# A nanobody against an iron complex transport ATP-binding protein

The target is the iron complex transport system ATP-binding protein from Robiginitalea, possibly a single domain of it.

Target sequence: MNSKDQIPAPHPQDNILLNATKLRIGYSKPELELGPRQGLDFELQSGSLTAIIGINGVGKSTLLRTLAGLQPALGGVVKILGNESDTLSARQQARQLSVVLTNPPASRNLSVRDLIALGRHPYTNWLGQLSALDEQCIADALKLTALESLAQHPCHSLSDGQLQRVLIARALAQQTPLVLLDEPTSHLDLHHKVRILKLLRDISRQPGKAVVFTTHEIDLALQLCTHMLVLFPDNYAFGTPQELIKSKVLESLFPSDSVTFDTVLQRFNIS

Starting nanobody, numbered sequentially along the chain: DVQLVESGGGLVQPGGSLRLSCAASESISSGDIMAWYRQGPGEQRELVAVIFGGGYGFYADSVKGRFTISRDNAKNMVYLLMSNLRPEDTAVYYCNRFDGGPWGQGTQVTVSS

Modelled complex:
């Protein structure tokens, strides 16, 4: 394989956890198509941490919810581990992807441990006590998120950053190959933002995992993510941070002359 | 256990500058996220700045624009350049891996007229 015309492709089926083909997103009532009309084509590989970025209202959360099966696509196909997502039962989906949303359910009276334990519901029978495996999954999730000392506290007593870690721990207890998070660092200070993003990176490095999240923290995403999906009103770009910097696609997010991207410091400047 | 030794603190007038240094006993890899923290009297330790392997720093809002974090992996050093210091910057400053431990002795920074 020495020809410049024949570069070997990666082994796509070995580590591809999600494939999107001509994926069109938006709403049918009223009709509003978001993003590129030709649809999105991309893959989420095992070991990947992917940030979905773009301006407000461009469709980041809509894309995330469509990938999660929480909102219907306007067209195209999403495959999870080779199976079309719309053919999966609710139980099969719950074993293949987990979701952390910006507006979680209001069940904050549960203890931290009990909220995390809800992640085991896809694996327990209707009559069932948690198995020894379920207990181990809950313990592992508590440990990875550093929540062991808070396990018996009610969730309403937690800071926003602590609660965010609990919701991530619940998703971890679900033990799915795909973890999808909608704005997991919004309203957090720097310490909690970096803690959450570092945690997501650690999760993505577990065998057979891919993590996808929406964010406005472009500069932090550049430091921590393996991939970025940049969504524009009529187009998109998908690649590594280095590829996107080299192509200067990030500068086009802000067409104002007062906002530029500093390629040396890897940050936006406002003049 | 990696041991971290902070230095460079002292007494300085408002508006002044100091450069803090952090020496690690073992190699700091490009994969390590390094950070500076501070703790004022009776307060909890708070994050001041964090730096990733590529040398890009992020800052708490209270110090953004005034502090600069940097690292030299070859020398196992992390630095914090503090400019335009204010009395509220008075604290013991600590260096560590992000959310790591154990903590060193820290270095005292006192900003007073």
């Amino acid at each position: 394989m020495n020809s410049k015309d024949q570069i070997p492709a990666p082994h796509p089926q070995d580590n591809i956890l999600l494939n999107a083909t001509k994926l069109r997103i938006g709403y049918s009532k009223p009709e509003l198509e978001l993003g590129p009309r030709q649809g999105l084509d991309f893959e989420l590989q095992s070991g990947s941490l992917t940030a979905i970025i773009g301006i407000n209202g461009v469709g980041k959360s809509t894309l995330l919810r469509t990938l999660a099966g929480l909102q219907p696509a306007l067209g195209g196909v999403v495959k999870i581990l080779g199976n079309e997502s719309d053919t999966l039962s609710a139980r099969q989906q719950a074993r293949q992807l987990s979701v952390v949303l910006t507006n979680p359910p209001a069940s904050r009276n549960l203890s931290v441990r009990d909220l995390i334990a809800l992640g085991r519901h896809p694996y327990t029978n209707w009559l069932g006590q948690l198995s020894a495996l379920d207990e181990q999954c809950i313990a592992d999730a508590l440990k990875l998120t550093a929540l062991e000392s808070l396990a018996q506290h009610p969730c309403h007593s937690l800071s926003d950053g602590q609660l965010q870690r609990v919701l991530i721990a619940r998703a971890l207890a679900q033990q799915t190959p795909l973890v999808l998070l909608d704005e997991p660092t919004s309203h957090l200070d720097l310490h909690h933002k970096v803690r959450i993003l570092k945690l997501l990176r650690d999760i993505s490095r577990q065998p057979g995992k891919a993590v996808v999240f929406t964010t406005h923290e472009i500069d932090l995403a550049l430091q921590l993510c393996t991939h970025m999906l940049v969504l524009f009103p009529d187009n998109y770009a998908f690649g590594t941070p280095q590829e996107l910097i080299k192509s200067k696609v990030l500068e086009s997010l802000f067409p104002s002359d007062s906002v530029t991207f500093d390629t040396v410091l890897q940050r936006f400047n406002i003049s | 256990d990696v041991q971290l030794v902070e230095s460079g603190g002292g007494l300085v007038q408002p508006g002044g500058s100091l450069r803090l240094s952090c020496a690690a006993s073992e190699s700091i890899s490009s994969g390590d996220i390094m950070a500076w923290y501070r703790q004022g009297p009776g307060e909890q330790r708070e994050l001041v700045a964090v730096i990733f392997g590529g040398g890009y720093g992020f800052y708490a809002d209270s110090v953004k624009g005034r502090f600069t974090i940097s690292r030299d992996n070859a020398k196992n050093m992390v630095y914090l350049l503090m400019s335009n210091l204010r009395p509220e910057d008075t604290a013991v400053y600590y260096c560590n891996r992000f959310d790591g431990g154990p903590w060193g002795q820290g270095t005292q920074v006192t900003v007073s007229s």

Every structure and outcome we discuss is a computational prediction, not a measurement.

## The CDR2 loop

Our first trial takes the nanobody's Tyr56 to Trp. This CDR2 tyrosine lies against the target's Gln223, Leu265, Gln266 and Arg267, and hydrogen-bonds to the arginine. The mutation is predicted to be damaging, so the starting design remains the current lead. The variant cannot be placed reliably, but the bulkier ring may fit poorly, and it lacks the tyrosine's hydroxyl.

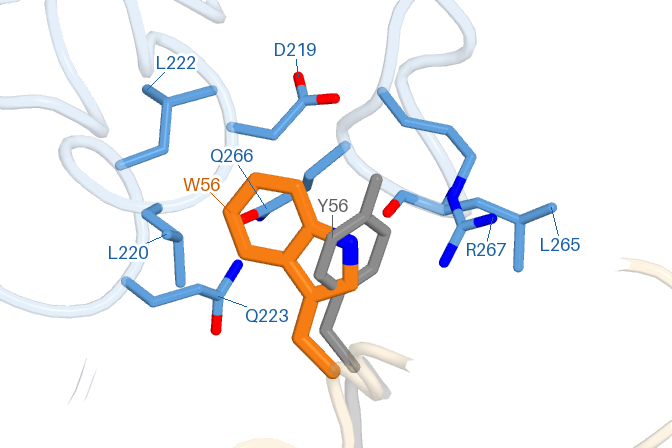
Tyr56 to Trp, overlaid on the earlier pose near Gln223, Leu265, Gln266 and Arg267, with the old side chain gray, the new one orange and target residues blue. Only one of the repeated predictions is pictured each time, with dashes for its possible hydrogen bonds; the text goes by what most predictions agree on, which may be fewer bonds.

Two residues along, we change Phe58 to His. The phenylalanine touches Leu190, Asp219, Leu220 and Gln223 on the target. Predicted binding is greatly reduced, and no dependable pose emerges. Histidine keeps a flat ring, which apparently is not enough for this patch of mixed greasy and polar groups.

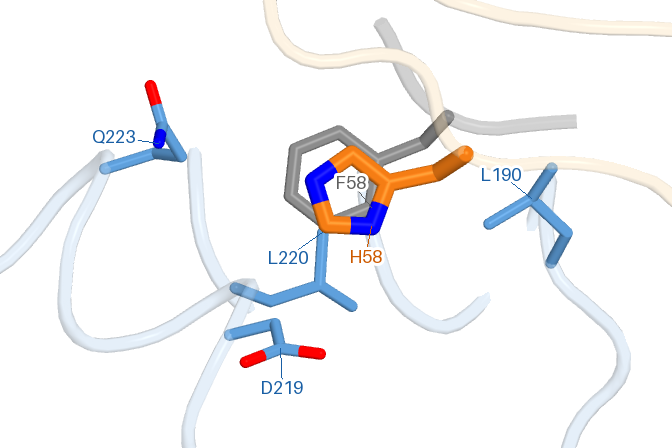
Phe58 to His, beside the target's Leu190, Asp219, Leu220 and Gln223.

Next door is Tyr59 to Asp. The tyrosine only grazes the target's Leu190 and Arg267. This mutation is predicted to boost binding, and it enters the current lead. The aspartate itself just brushes Leu190, but the nanobody's Val50 now meets that leucine, and its Phe52 reaches the target's Val194. The benefit may therefore be indirect, with a change at the rim letting hydrophobic neighbors settle in.

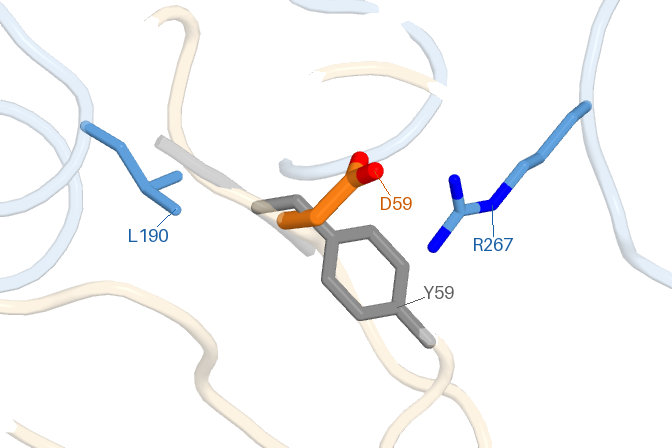
Tyr59 to Asp, with the target's Leu190 and Arg267.

Now consider Phe52 to His, also in CDR2. In the current lead, this ring rests on the target's Val194, Leu220, Gln223 and Leu224. The prediction is a steep loss of binding, and we keep phenylalanine. There is no trustworthy pose to inspect, but a smaller, more polar ring is probably a poor partner for a mostly hydrocarbon surface.

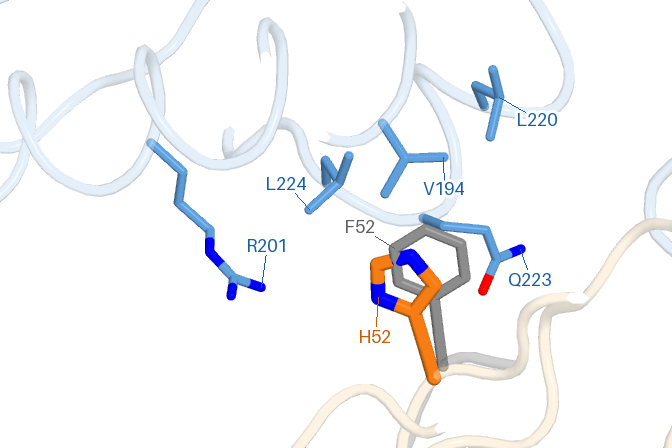
Phe52 to His, overlaid on the earlier pose near Val194, Leu220, Gln223 and Leu224.

## The CDR1 contact

In CDR1, the trial is Ile33 to Leu. The isoleucine leans on the target's Lys198. Swapping these isomers is predicted to diminish binding, so isoleucine stays.

Leucine still touches Lys198, and the differences lie elsewhere. The nanobody's Tyr56 gains a hydrogen bond to the target's Asp219, but Phe52 leaves Val194, and the backbone of Gly57 loses its hydrogen bond to Arg267. Perhaps isoleucine, which branches closer to the backbone, is better at supporting the neighboring CDR2.

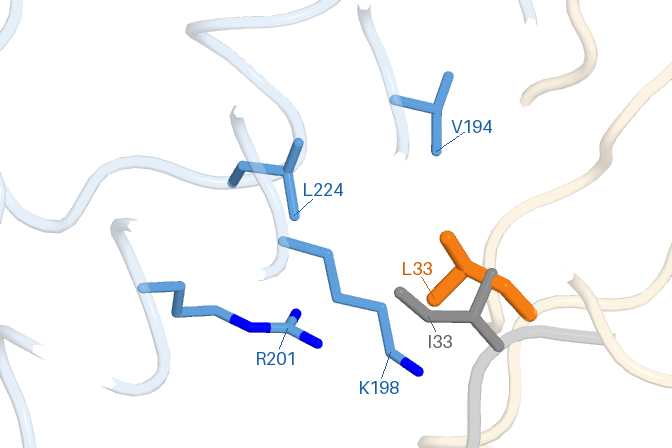
Ile33 to Leu, near the target's Val194, Lys198, Arg201 and Leu224.

## Around the target's Leu190 and His191

We return to CDR2 for Phe58 to Asp. Recall that the ring spans the target's Leu190, Asp219, Leu220 and Gln223. Predicted binding is improved, and Asp58 joins Asp59 in the current lead.

The aspartate keeps only the Leu190 contact, and the nanobody's Tyr56 lets go of the target's Leu265. These contacts do not explain the gain. What we can say, with histidine in mind, is that this position does not require a ring, and that polar replacements are not interchangeable.

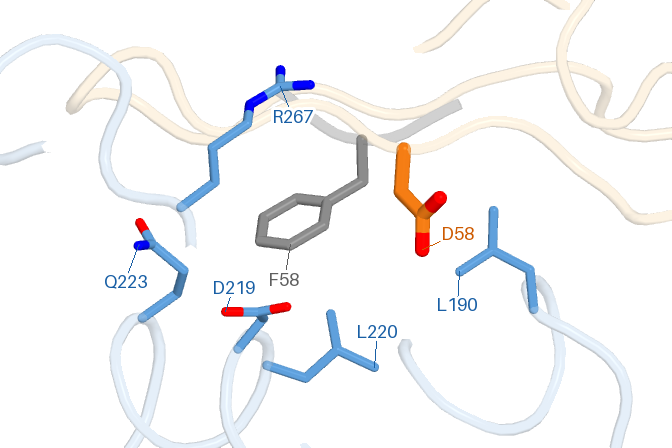
Phe58 to Asp, with the target's Leu190, Asp219, Leu220, Gln223 and Arg267.

Over in CDR3, we take Phe98 to Asn. The ring covers His191, Val194 and Arg195, all on one target helix. The mutation is predicted to be severely damaging and is dropped. The variant has no reliable placement; presumably a small amide cannot replace the broad nonpolar face that lies along this helix.

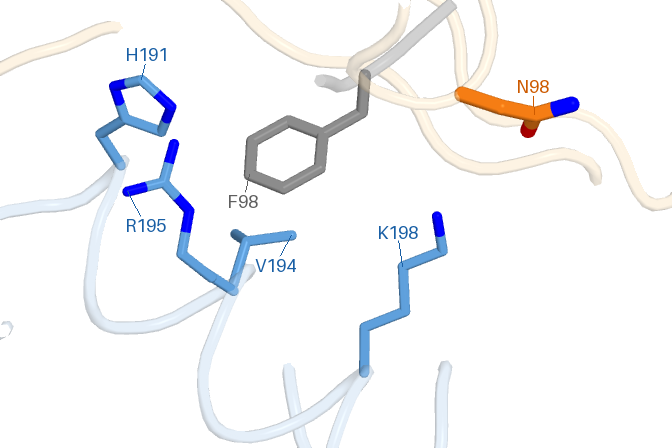
Phe98 to Asn, overlaid on the earlier pose beside His191, Val194 and Arg195.

The adjacent mutation is Asp99 to Glu. The aspartate hydrogen-bonds to the target's His191 and forms a salt bridge with Arg195. The extra methylene is predicted to be advantageous, and Glu99 goes into the current lead.

Glutamate preserves both interactions and also lies against Arg195. Look further afield, too. The backbone of the nanobody's Gly31 now hydrogen-bonds to the target's Arg201, Tyr56 hydrogen-bonds to Lys193, and Phe52 trades Leu220 and Gln223 for Leu197. The longer side chain plausibly holds its charge pair while allowing the whole nanobody to seat differently.

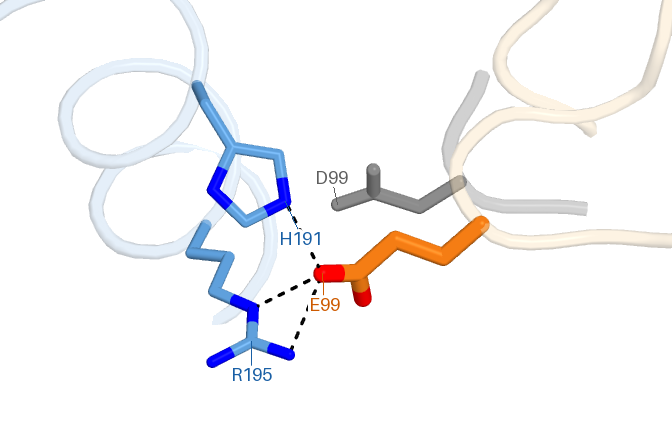
Asp99 to Glu, facing the target's His191 and Arg195.

Back in CDR2, we examine Asp58 to Ser. In the current lead, the aspartate touches the target's Leu190 and now forms a salt bridge with Lys193, although the similarly charged Glu217 is close. With serine, predicted binding falls sharply, so Asp58 is retained.

Serine still reaches Leu190 but cannot form the salt bridge. The nanobody's Phe52 slips from the target's Leu197 back to Leu220 and Gln223, Val50 leaves Val194, and Gly31 loses its bond to Arg201. Attraction to Lys193 seems to outweigh any repulsion from Glu217. A need for negative charge would also fit the earlier histidine result, though that came from a different background.

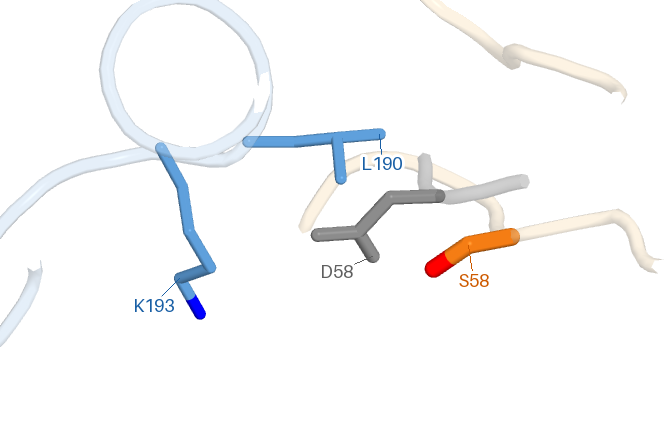
Asp58 to Ser, next to the target's Leu190 and Lys193.

## The patch at Val194, Leu197 and Leu224

This trial changes the nanobody's Phe52 to Leu. The ring now sits on the target's Val194, Leu197 and Leu224. The mutation is predicted to diminish binding greatly, and the current lead stands.

Leucine misses that patch and touches Gln223, to which the backbones of the nanobody's Gly54 and Gly55 now hydrogen-bond. Meanwhile, Tyr56 comes off the target's Leu197, and Glu99 no longer lies against Arg195. Hydrophobicity alone appears insufficient; the size and flat shape of the ring probably matter as well.

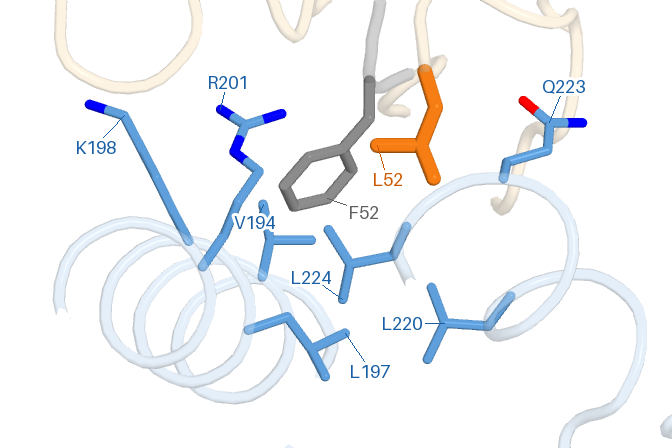
Phe52 to Leu, with target residues including Val194, Leu197, Gln223 and Leu224.

At the same position, we try Phe52 to Glu, again replacing the ring that covers Val194, Leu197 and Leu224. Predicted binding is strongly reduced, and the mutation is set aside.

The glutamate forms a salt bridge with the target's Arg201, makes a backbone hydrogen bond to Gln223 and touches Leu224. But the pose shifts. The nanobody's Tyr56 loses its hydrogen bonds to Lys193 and Glu217 and its contact with Leu197, while Asp58 comes near the target's negative Asp219. An attractive new charge pair apparently cannot pay for the lost packing and the disruption around it.

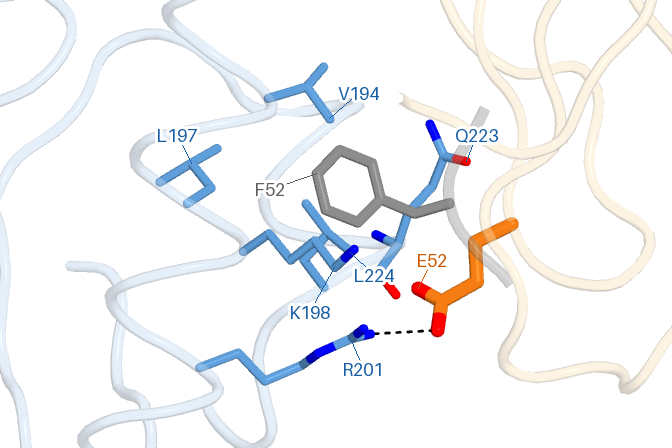
Phe52 to Glu, with target residues including Val194, Leu197, Arg201, Gln223 and Leu224.

Then comes Phe52 to Asn, from the same starting contacts. This is predicted to be highly damaging, so phenylalanine remains. The nanobody adopts a different pose, in which the asparagine has no consistent contact with the target. Together with histidine, leucine and glutamate, this suggests that a large nonpolar ring here helps fix the nanobody's orientation.

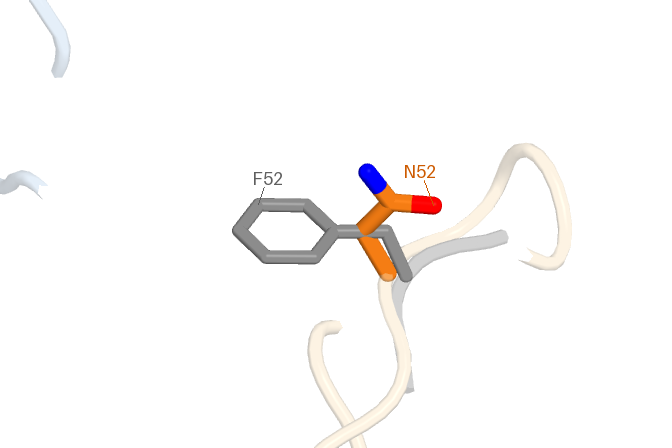
Phe52 to Asn, with the two nanobodies superimposed and no target residue near enough to be drawn.

## CDR3 against His191 and Arg195

In CDR3, we turn to Glu99 to Phe. The glutamate hydrogen-bonds to the target's His191, and both lies along Arg195 and pairs with its charge. A large drop in binding is predicted, and Glu99 stays. No credible pose is available, but phenylalanine can supply neither the hydrogen bond nor the salt bridge. Those are likely what this site needs, since both aspartate and glutamate provide them.

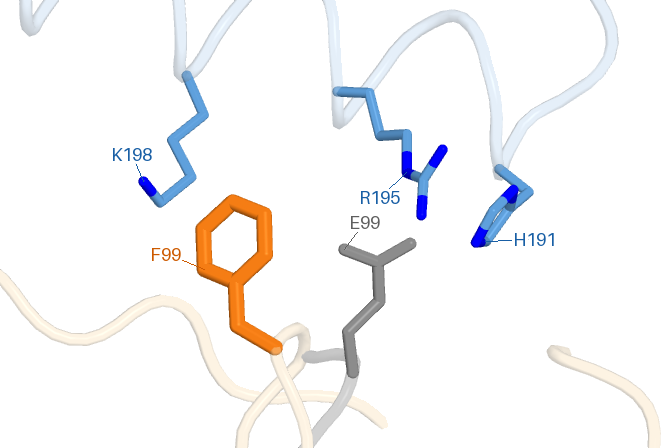
Glu99 to Phe, overlaid on the earlier pose near His191, Arg195 and Lys198.

Beside it, we take Phe98 to Pro, replacing the ring that lies over the target's His191, Val194 and Arg195. Predicted binding is much reduced, leaving the current lead as it is. The variant's placement is uncertain. Like asparagine, proline probably covers too little of the helix, and its constrained backbone may also distort CDR3.

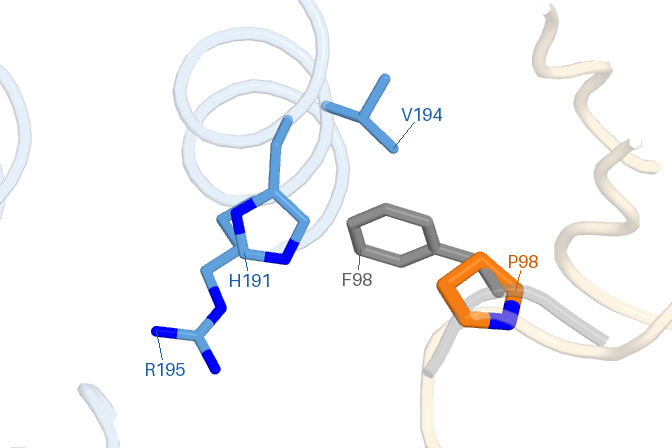
Phe98 to Pro, overlaid on the earlier pose beside His191, Val194 and Arg195.

## The whole interface

The best design overall carries Phe58 to Asp, Tyr59 to Asp and Asp99 to Glu. Its predicted binding is greatly improved over the start, and its interface is modelled with confidence.

Final nanobody: DVQLVESGGGLVQPGGSLRLSCAASESISSGDIMAWYRQGPGEQRELVAVIFGGGYGDDADSVKGRFTISRDNAKNMVYLLMSNLRPEDTAVYYCNRFEGGPWGQGTQVTVSS

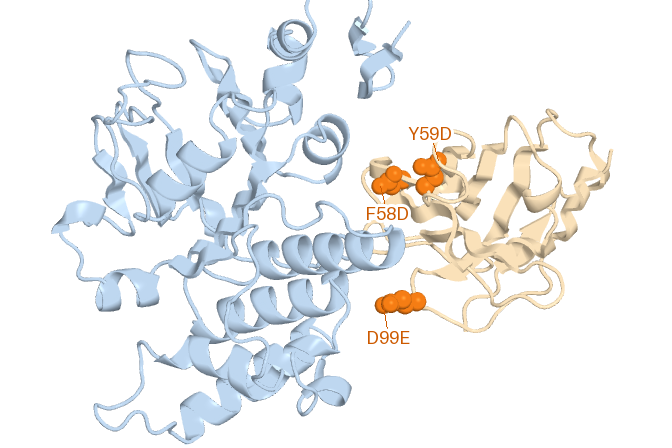
The final complex, with the target pale blue, the nanobody pale orange and the side chains that differ from the start as orange spheres.

So what does this target want? The predictions favor a hydrophobic center flanked by well-placed acids. The nanobody's Phe52 covers the target's Val194, Leu197 and Leu224, and Phe98 covers His191, Val194 and Arg195. Both positions appear to need a large nonpolar ring. Val50 and the framework residues Leu47 and Ala60 gather around the target's Leu190, though none was varied.

For charge, the predictions favor Asp58 opposite the target's Lys193, and Glu99 opposite His191 and Arg195. They also prefer aspartate to tyrosine at the peripheral position 59, and isoleucine to leucine at 33. Tyr56, preferred to tryptophan in the starting design, ends up hydrogen-bonded to the target's Lys193 and Glu217.

They argue against smaller or polar side chains at 52 and 98, against removing the acids at 58 and 99, and against chasing a new salt bridge at the expense of the central packing.